# Designing a minibinder for a Ferroplasma HEPN domain-containing protein

Target: MPSRPLDWLNQSRRDLEESQDSMKNEKYEWACFAAQQSAEKAVKALYYSLNKEIWSHSISRMLSQLDEFTVNKETIEKSKELDRVYIGSRYPDYYTEGSPYEYYSIEDARRCIAYAKEIFEFCSKNIQA

Starting 68-residue binder: GESREERFARKLREAEREYEEHLEVAATVDKDSPQIQALLRPGETLEERLARMYRKRVRRIIRDYLNQ

Modelled complex:
Amino acid sequence: MPSRPLDWLNQSRRDLEESQDSMKNEKYEWACFAAQQSAEKAVKALYYSLNKEIWSHSISRMLSQLDEFTVNKETIEKSKELDRVYIGSRYPDYYTEGSPYEYYSIEDARRCIAYAKEIFEFCSKNIQA
Amino acid sequence: GESREERFARKLREAEREYEEHLEVAATVDKDSPQIQALLRPGETLEERLARMYRKRVRRIIRDYLNQ
Repeated sequence: MPSRPLDWLNQSRRDLEESQDSMKNEKYEWACFAAQQSAEKAVKALYYSLNKEIWSHSISRMLSQLDEFTVNKETIEKSKELDRVYIGSRYPDYYTEGSPYEYYSIEDARRCIAYAKEIFEFCSKNIQA
Repeated sequence: GESREERFARKLREAEREYEEHLEVAATVDKDSPQIQALLRPGETLEERLARMYRKRVRRIIRDYLNQ
């Protein structure tokens, strides 16, 4: 069941690994997408570990609403970049509309992976503490 | 289990839910960012794009139902 924190955290870890694999294969849009999924699941894992329910896909909103922790503003700003990835790459017809996958450079993928890893480590530390 | 009509209704509910989820995230993004602006047609807002994609998906669901 996805309500258990460690199950969500394990799924997050797998998405982070997928993002790194996608970057190695030069699939930068997929690397960004998998990184966004990883961070979203990690934050949801943290919420479930606190016995809180949340129905959001916005990582920045979820982090901003955590009263139990002081999430620094820099981390929230990084998460907003992942929120933009959610918008830009999540629709089924994205590529058929001529959406520019070339907007996802290797630099974008590096940032998305680095931000997702930071968020994952934050959530993992606070679940296991 | 699931009838043809139940599957059609489920797909419509899923399309609406995903549309609402995208609108929820859209409220938190910087709409002026190059990544977002690259998705838009001239003069189109992000909300208008999301609505357009939603309508396209609904039309596809209806078409698939009528052709079965």

The site on this HEPN domain-containing protein combines helical residues, including Arg61, Asp83, Arg84, Tyr86, Ile87, Arg90 and Tyr103, with loops bearing Trp55, His57 and several tyrosines. From here on, target residues are labelled as such, and all others belong to the binder. Every structure and every effect on binding is computed, not measured.

## Candidate 1

Q: In helix 3, Arg49 grazes target Glu97, while Arg59 has no lasting contact. What does Arg49Tyr + Arg59Glu do?

A: Predicted affinity rises, and both substitutions are kept. Tyr49 only brushes target Tyr94, and Glu59 finds no partner, so the contacts leave the gain unexplained.

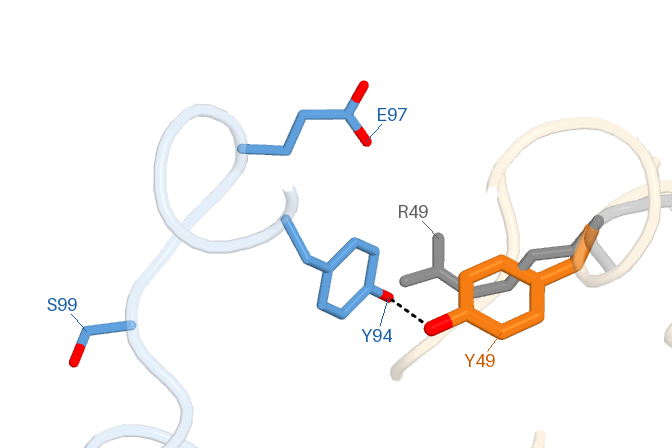
Arg49Tyr near target Tyr94 and Glu97, with the old side chain gray, the new one orange and target residues blue. The close-ups each come from a single predicted structure, whose polar contacts are dashed; only those that persist from model to model count as bonds in the text.

## Candidate 2

Q: His22 in helix 1 rests against target Tyr86, Ile87 and Tyr91. Lys56 pairs with target Glu97, and Arg57 skims target Asp93. How does His22Asp + Lys56Ala + Arg57Val fare?

A: It is expected to be a stronger binder and becomes the best design so far. Asp22 forms a salt bridge with target Arg90 and hydrogen bonds with target Tyr86 and Tyr91. Ala56 and Val57 meet target Tyr95 and Tyr91, respectively. The new charge pair plausibly helps, though its contribution is not isolated.

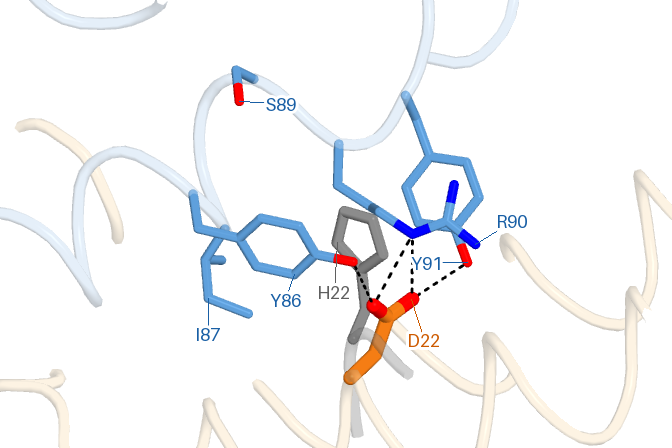
His22Asp beside target Tyr86, Arg90 and Tyr91.

## Candidate 3

Q: In helix 2, Ala38 touches target Tyr103, and Leu39 grazes target Ile87 and Gly88. Leu46 also grazes target Ile87. What follows from Ala38Val + Leu39Tyr + Leu46Val?

A: Predicted affinity falls. Val38 keeps its partner, and Tyr39 hydrogen-bonds to the backbone of target Gly88, but Val46 loses contact. Losses elsewhere, including Glu18's hydrogen bond to target His57, may outweigh the new bond.

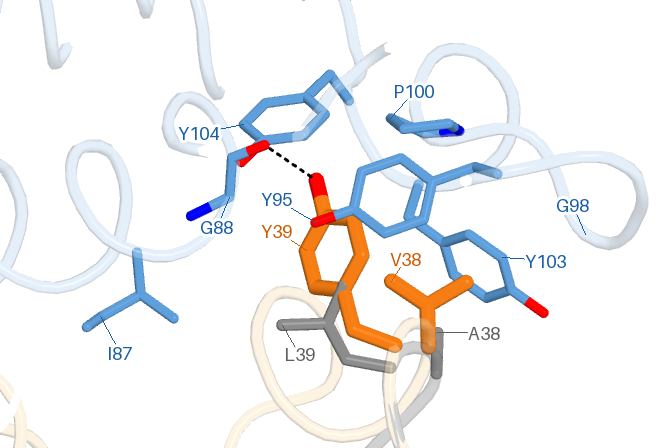
Leu39Tyr + Ala38Val near target Gly88, Tyr95 and Tyr103.

## Candidate 4

Q: Glu24 in helix 1 forms a salt bridge with target Arg61. Tyr49 meets target Thr96, and Arg52 brushes target Tyr95. What about Glu24Leu + Tyr49Glu + Arg52Met?

A: Predicted affinity decreases sharply. The binder cannot be placed reliably, so its new contacts are unknown. Leucine's inability to form the salt bridge is one possible cause.

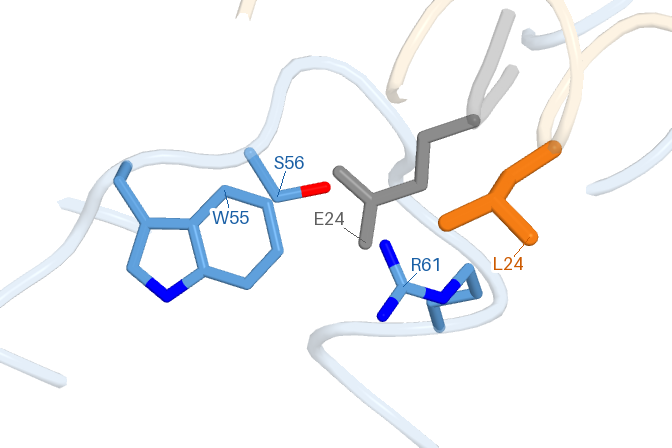
Glu24Leu with target Trp55, Ser56 and Arg61.

## Candidate 5

Q: Glu24 pairs with target Arg61, and Arg60 hydrogen-bonds to target Tyr94. Gln35 in helix 2 lies against target Arg84, Tyr103 and Tyr104, bonding to the target backbone at Tyr103. How does Glu24His + Gln35Met + Arg60Leu compare?

A: It is predicted to destabilize the complex greatly. His24 scarcely reaches target Arg61, Met35 contacts target Arg84, Val85 and Tyr104 without the backbone bond, and Leu60 meets target Tyr95. The lost polar interactions probably matter.

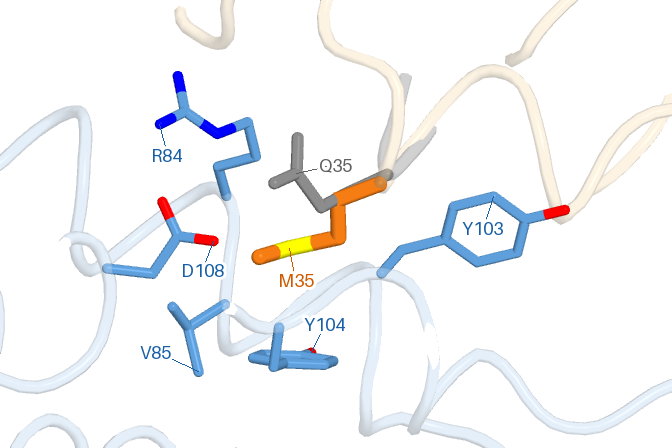
Gln35Met among target Arg84, Val85, Tyr103 and Tyr104.

## Candidate 6

Q: Gln35 bonds to the backbone of target Tyr103, Arg52 skims target Tyr95, and Arg60 bonds to target Tyr94. What does Gln35Ser + Arg52Lys + Arg60Glu yield?

A: A much weaker binder is expected. Ser35 hydrogen-bonds to target Arg84 and Glu60 to target Tyr95, while Lys52 has no stable partner. Serine may be too short to replace glutamine's contacts.

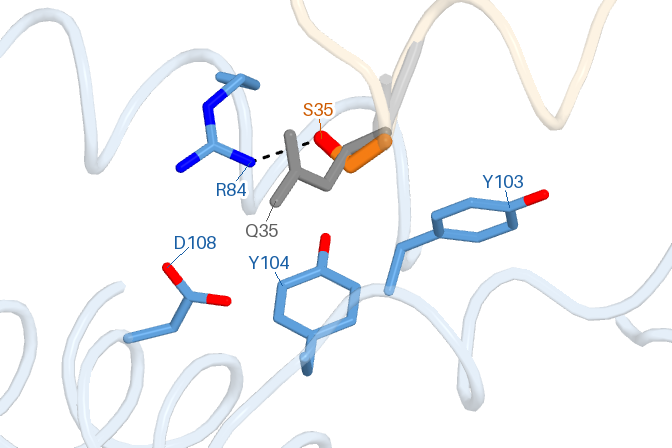
Gln35Ser near target Arg84, Tyr103 and Tyr104.

## Candidate 7

Q: Gln35 contacts target Arg84, Tyr103 and Tyr104, and its neighbour Ile36 covers target Arg84 and Ile87. What is the effect of Gln35Val + Ile36Ser?

A: Predicted affinity decreases. Val35 retains only target Tyr104, and Ser36 disengages. The smaller side chains likely leave this patch poorly covered.

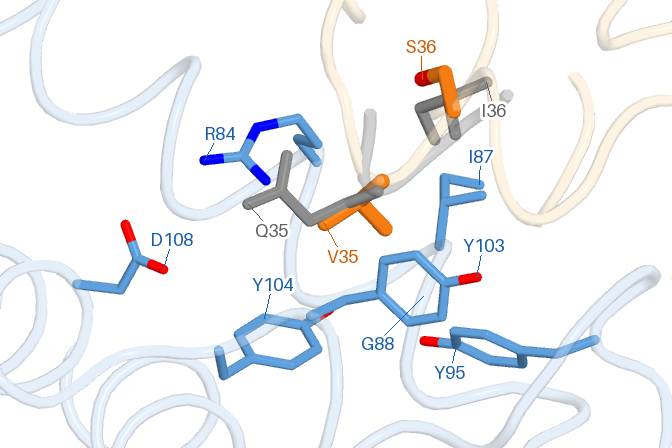
Gln35Val + Ile36Ser with target Arg84, Ile87 and Tyr104.

## Candidate 8

Q: Glu21 in helix 1 hydrogen-bonds to target His57, and Val29 in the following loop touches target Asp83 and Arg84. How does Glu21Leu + Val29Ile fare?

A: Predicted affinity increases greatly, making this the best design so far. Leu21 lies against target His57, and Ile29 extends to target Ile87. Elsewhere, Gln35 gains a hydrogen bond to target Asp108, and Ala38 a backbone bond to target Thr96. Better nonpolar packing is a likely reason, though neither substitution is tested alone.

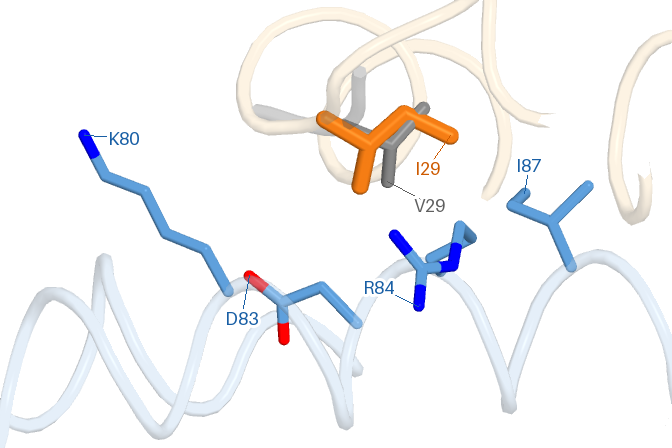
Val29Ile beside target Asp83, Arg84 and Ile87.

## Candidate 9

Q: Glu24 bonds to target Ser56 and pairs with target Arg61, while Leu46 in helix 3 grazes target Ile87. What does Glu24Asp + Leu46Phe do?

A: Predicted affinity falls steeply. Asp24 keeps both interactions, and Phe46 settles against target Ile87, which Ile29 no longer reaches. The shorter acid or bulkier ring may shift the binder, but the contacts hardly explain so large a drop.

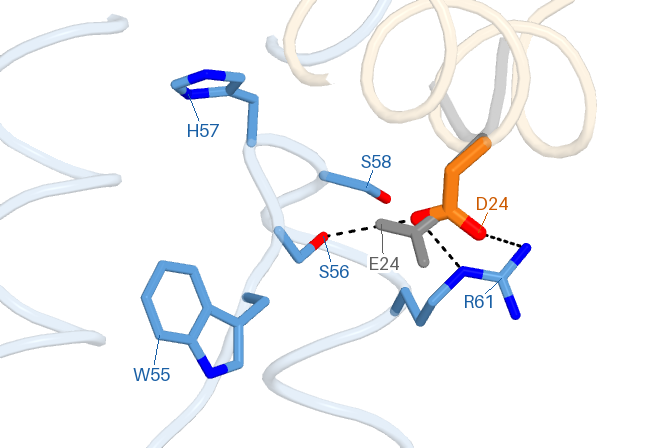
Glu24Asp near target Ser56 and Arg61.

## Candidate 10

Q: Asp22 engages target Tyr86 and Arg90, and Ala26, one turn along, brushes target Ile87. What follows from Asp22Trp + Ala26Leu?

A: This is expected to be a far weaker binder, and no dependable model of the complex emerges. Tryptophan cannot supply the salt bridge, and both larger side chains may crowd the interface.

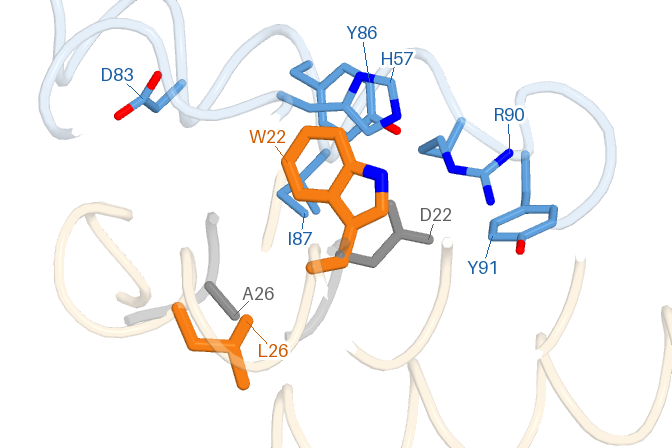
Asp22Trp + Ala26Leu laid onto the earlier design's pose, near target Tyr86, Ile87 and Arg90.

## Candidate 11

Q: Ile29 spans target Asp83, Arg84 and Ile87. In helix 3, Arg52 skims target Thr96, and Met53 meets target Tyr91 and Tyr94. How does Ile29Val + Arg52Leu + Met53Arg compare?

A: Predicted affinity decreases markedly. Val29 loses target Ile87, Leu52 has no lasting contact, and Arg53 keeps both tyrosine contacts. Reduced loop packing and a charge replacing methionine could each contribute.

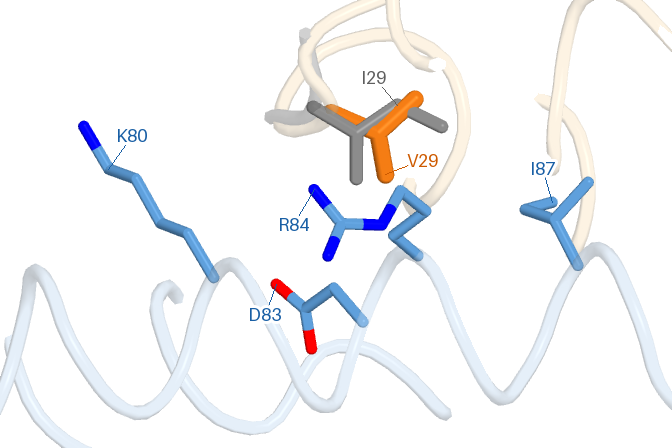
Ile29Val with target Asp83, Arg84 and Ile87.

## Candidate 12

Q: On helix 1, Glu18 hydrogen-bonds to target His57, and Asp22 engages target Tyr86 and Arg90. What about Glu18Ser + Asp22Ser?

A: The pair is predicted to destabilize the complex severely. Both serines hydrogen-bond to target Arg90, but Asp22's salt bridge is gone, as is Glu24's with target Arg61. Neutral hydroxyls seem poor replacements for these acids.

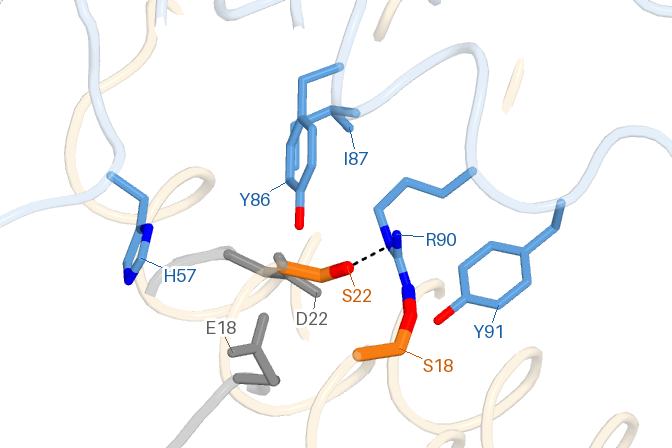
Asp22Ser + Glu18Ser near target His57, Tyr86 and Arg90.

## Candidate 13

Q: Arg17 grazes target Trp55, Glu18 bonds to target His57, and Leu46 brushes target Ile87. What does Arg17Phe + Glu18Ile + Leu46Val yield?

A: Predicted affinity falls a long way. Phe17 leans on target Trp55, but Ile18 only skims target Arg90, and Val46 disengages. The aromatic contact apparently cannot offset the losses, including the bond to target His57.

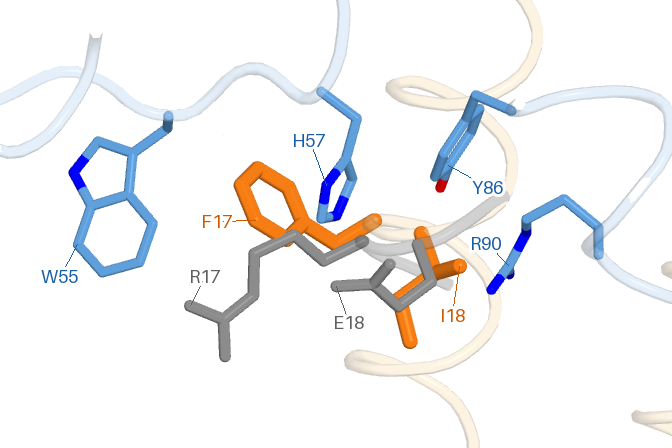
Glu18Ile + Arg17Phe beside target Trp55, His57 and Arg90.

## Candidate 14

Q: Leu21 rests on target His57, and Ile36 on target Arg84 and Ile87. How does Leu21Tyr + Ile36Val fare?

A: It is expected to be a much weaker binder. Tyr21 adds contact with target Trp55, while Val36 loses target Ile87. As in candidate 7, shortening position 36 may be costly, although the tyrosine could also be responsible.

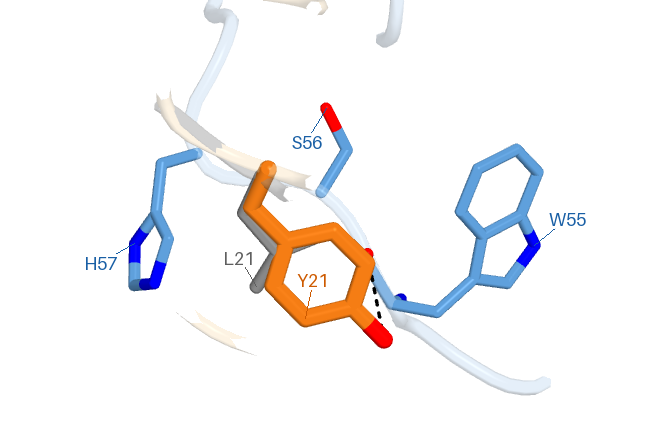
Leu21Tyr near target Trp55 and His57.

## Candidate 15

Q: Asp22 engages target Tyr86 and Arg90. Ala38 touches target Tyr95 and Tyr103 and shares a backbone hydrogen bond with target Thr96. What does Asp22Thr + Ala38Leu do?

A: Predicted affinity decreases. Thr22 offers only a hydrogen bond to target Arg90, and Leu38 keeps the tyrosine contacts without the backbone bond. This again suggests that position 22 benefits from a negative charge.

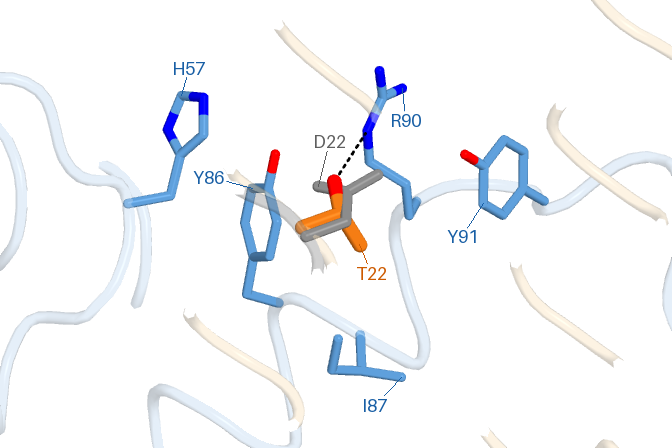
Asp22Thr with target Tyr86 and Arg90.

## Candidate 16

Q: Leu39 touches target Tyr95 and bonds through its backbone to target Thr96. Met53 meets target Tyr91 and Tyr94. What follows from Leu39Trp + Met53Phe?

A: The substitutions are predicted to destabilize the complex. Trp39 moves to target Ile87, Gly88 and Tyr103, and Phe53 contacts target Arg90, Tyr91 and Pro92. Gln35 loses its hold on target Tyr103, suggesting that the added bulk displaces helix 2.

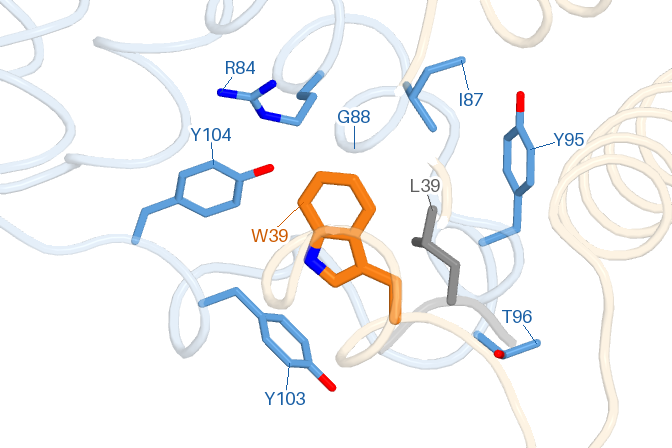
Leu39Trp among target Ile87, Gly88, Tyr95 and Tyr103.

## Candidate 17

Q: Glu18 bonds to target His57, Ile29 reaches target Ile87, and Met53 lies against target Tyr91 and Tyr94. How does Glu18Asp + Ile29Val + Met53Leu compare?

A: Predicted affinity falls sharply. Asp18 merely grazes target Arg90, Val29 loses target Ile87, and Leu53 shifts to target Arg90 and Pro92. Each substitution preserves chemical character but shortens reach, so length probably matters.

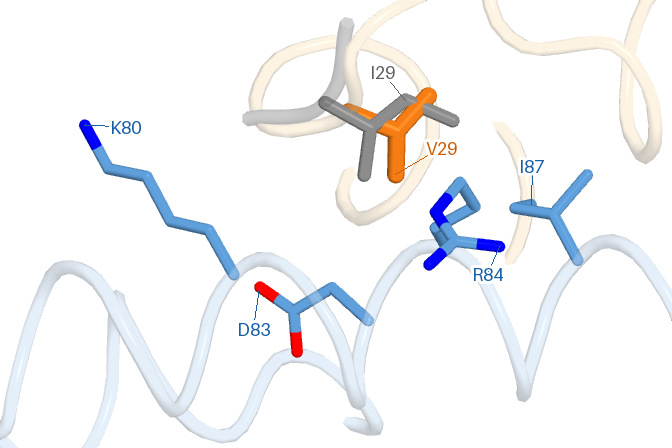
Ile29Val near target Lys80, Asp83, Arg84 and Ile87.

## What this target wants

Candidate 8 is the best overall, with predicted affinity far above that of the starting design. It carries Glu21Leu + His22Asp + Val29Ile + Arg49Tyr + Lys56Ala + Arg57Val + Arg59Glu.

Final sequence: GESREERFARKLREAEREYELDLEVAATIDKDSPQIQALLRPGETLEEYLARMYRAVVERIIRDYLNQ

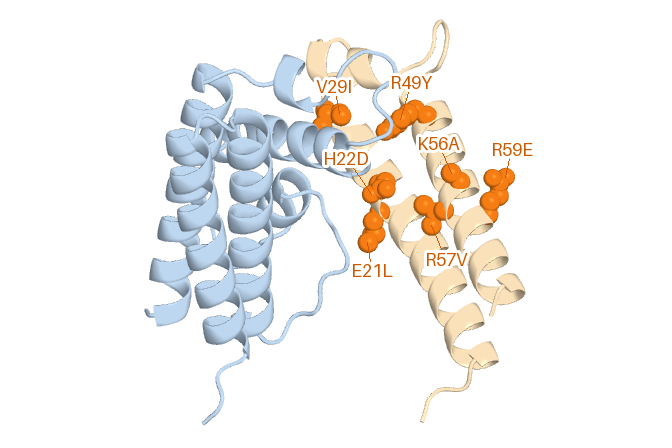
The final complex, with the target pale blue, the binder pale orange and side chains that differ from the start as orange spheres.

Because substitutions always come in groups, preferences at single positions are inferences. Along helix 1, the predictions favor three acids: Glu18 for target His57, Asp22 for target Tyr86 and Arg90, and Glu24 for target Ser56 and Arg61. They also favor nonpolar Leu21 against target His57, and Ile29 and Ile36 joining the unchanged Val25 around target Ile87.

In helix 2, they favor Gln35, which hydrogen-bonds to target Arg84, Tyr103 and Asp108, along with small Ala38 and aliphatic Leu39, whose backbones bond to target Thr96. In helix 3, Tyr49 and flexible Met53 suit the surface around target Tyr91.

The predictions argue against neutralizing or shortening the three acids, trimming either isoleucine, replacing Gln35, or placing aromatic rings at positions 21, 22, 39, 46 or 53. On this target, a new contact often fails to make up for those it displaces.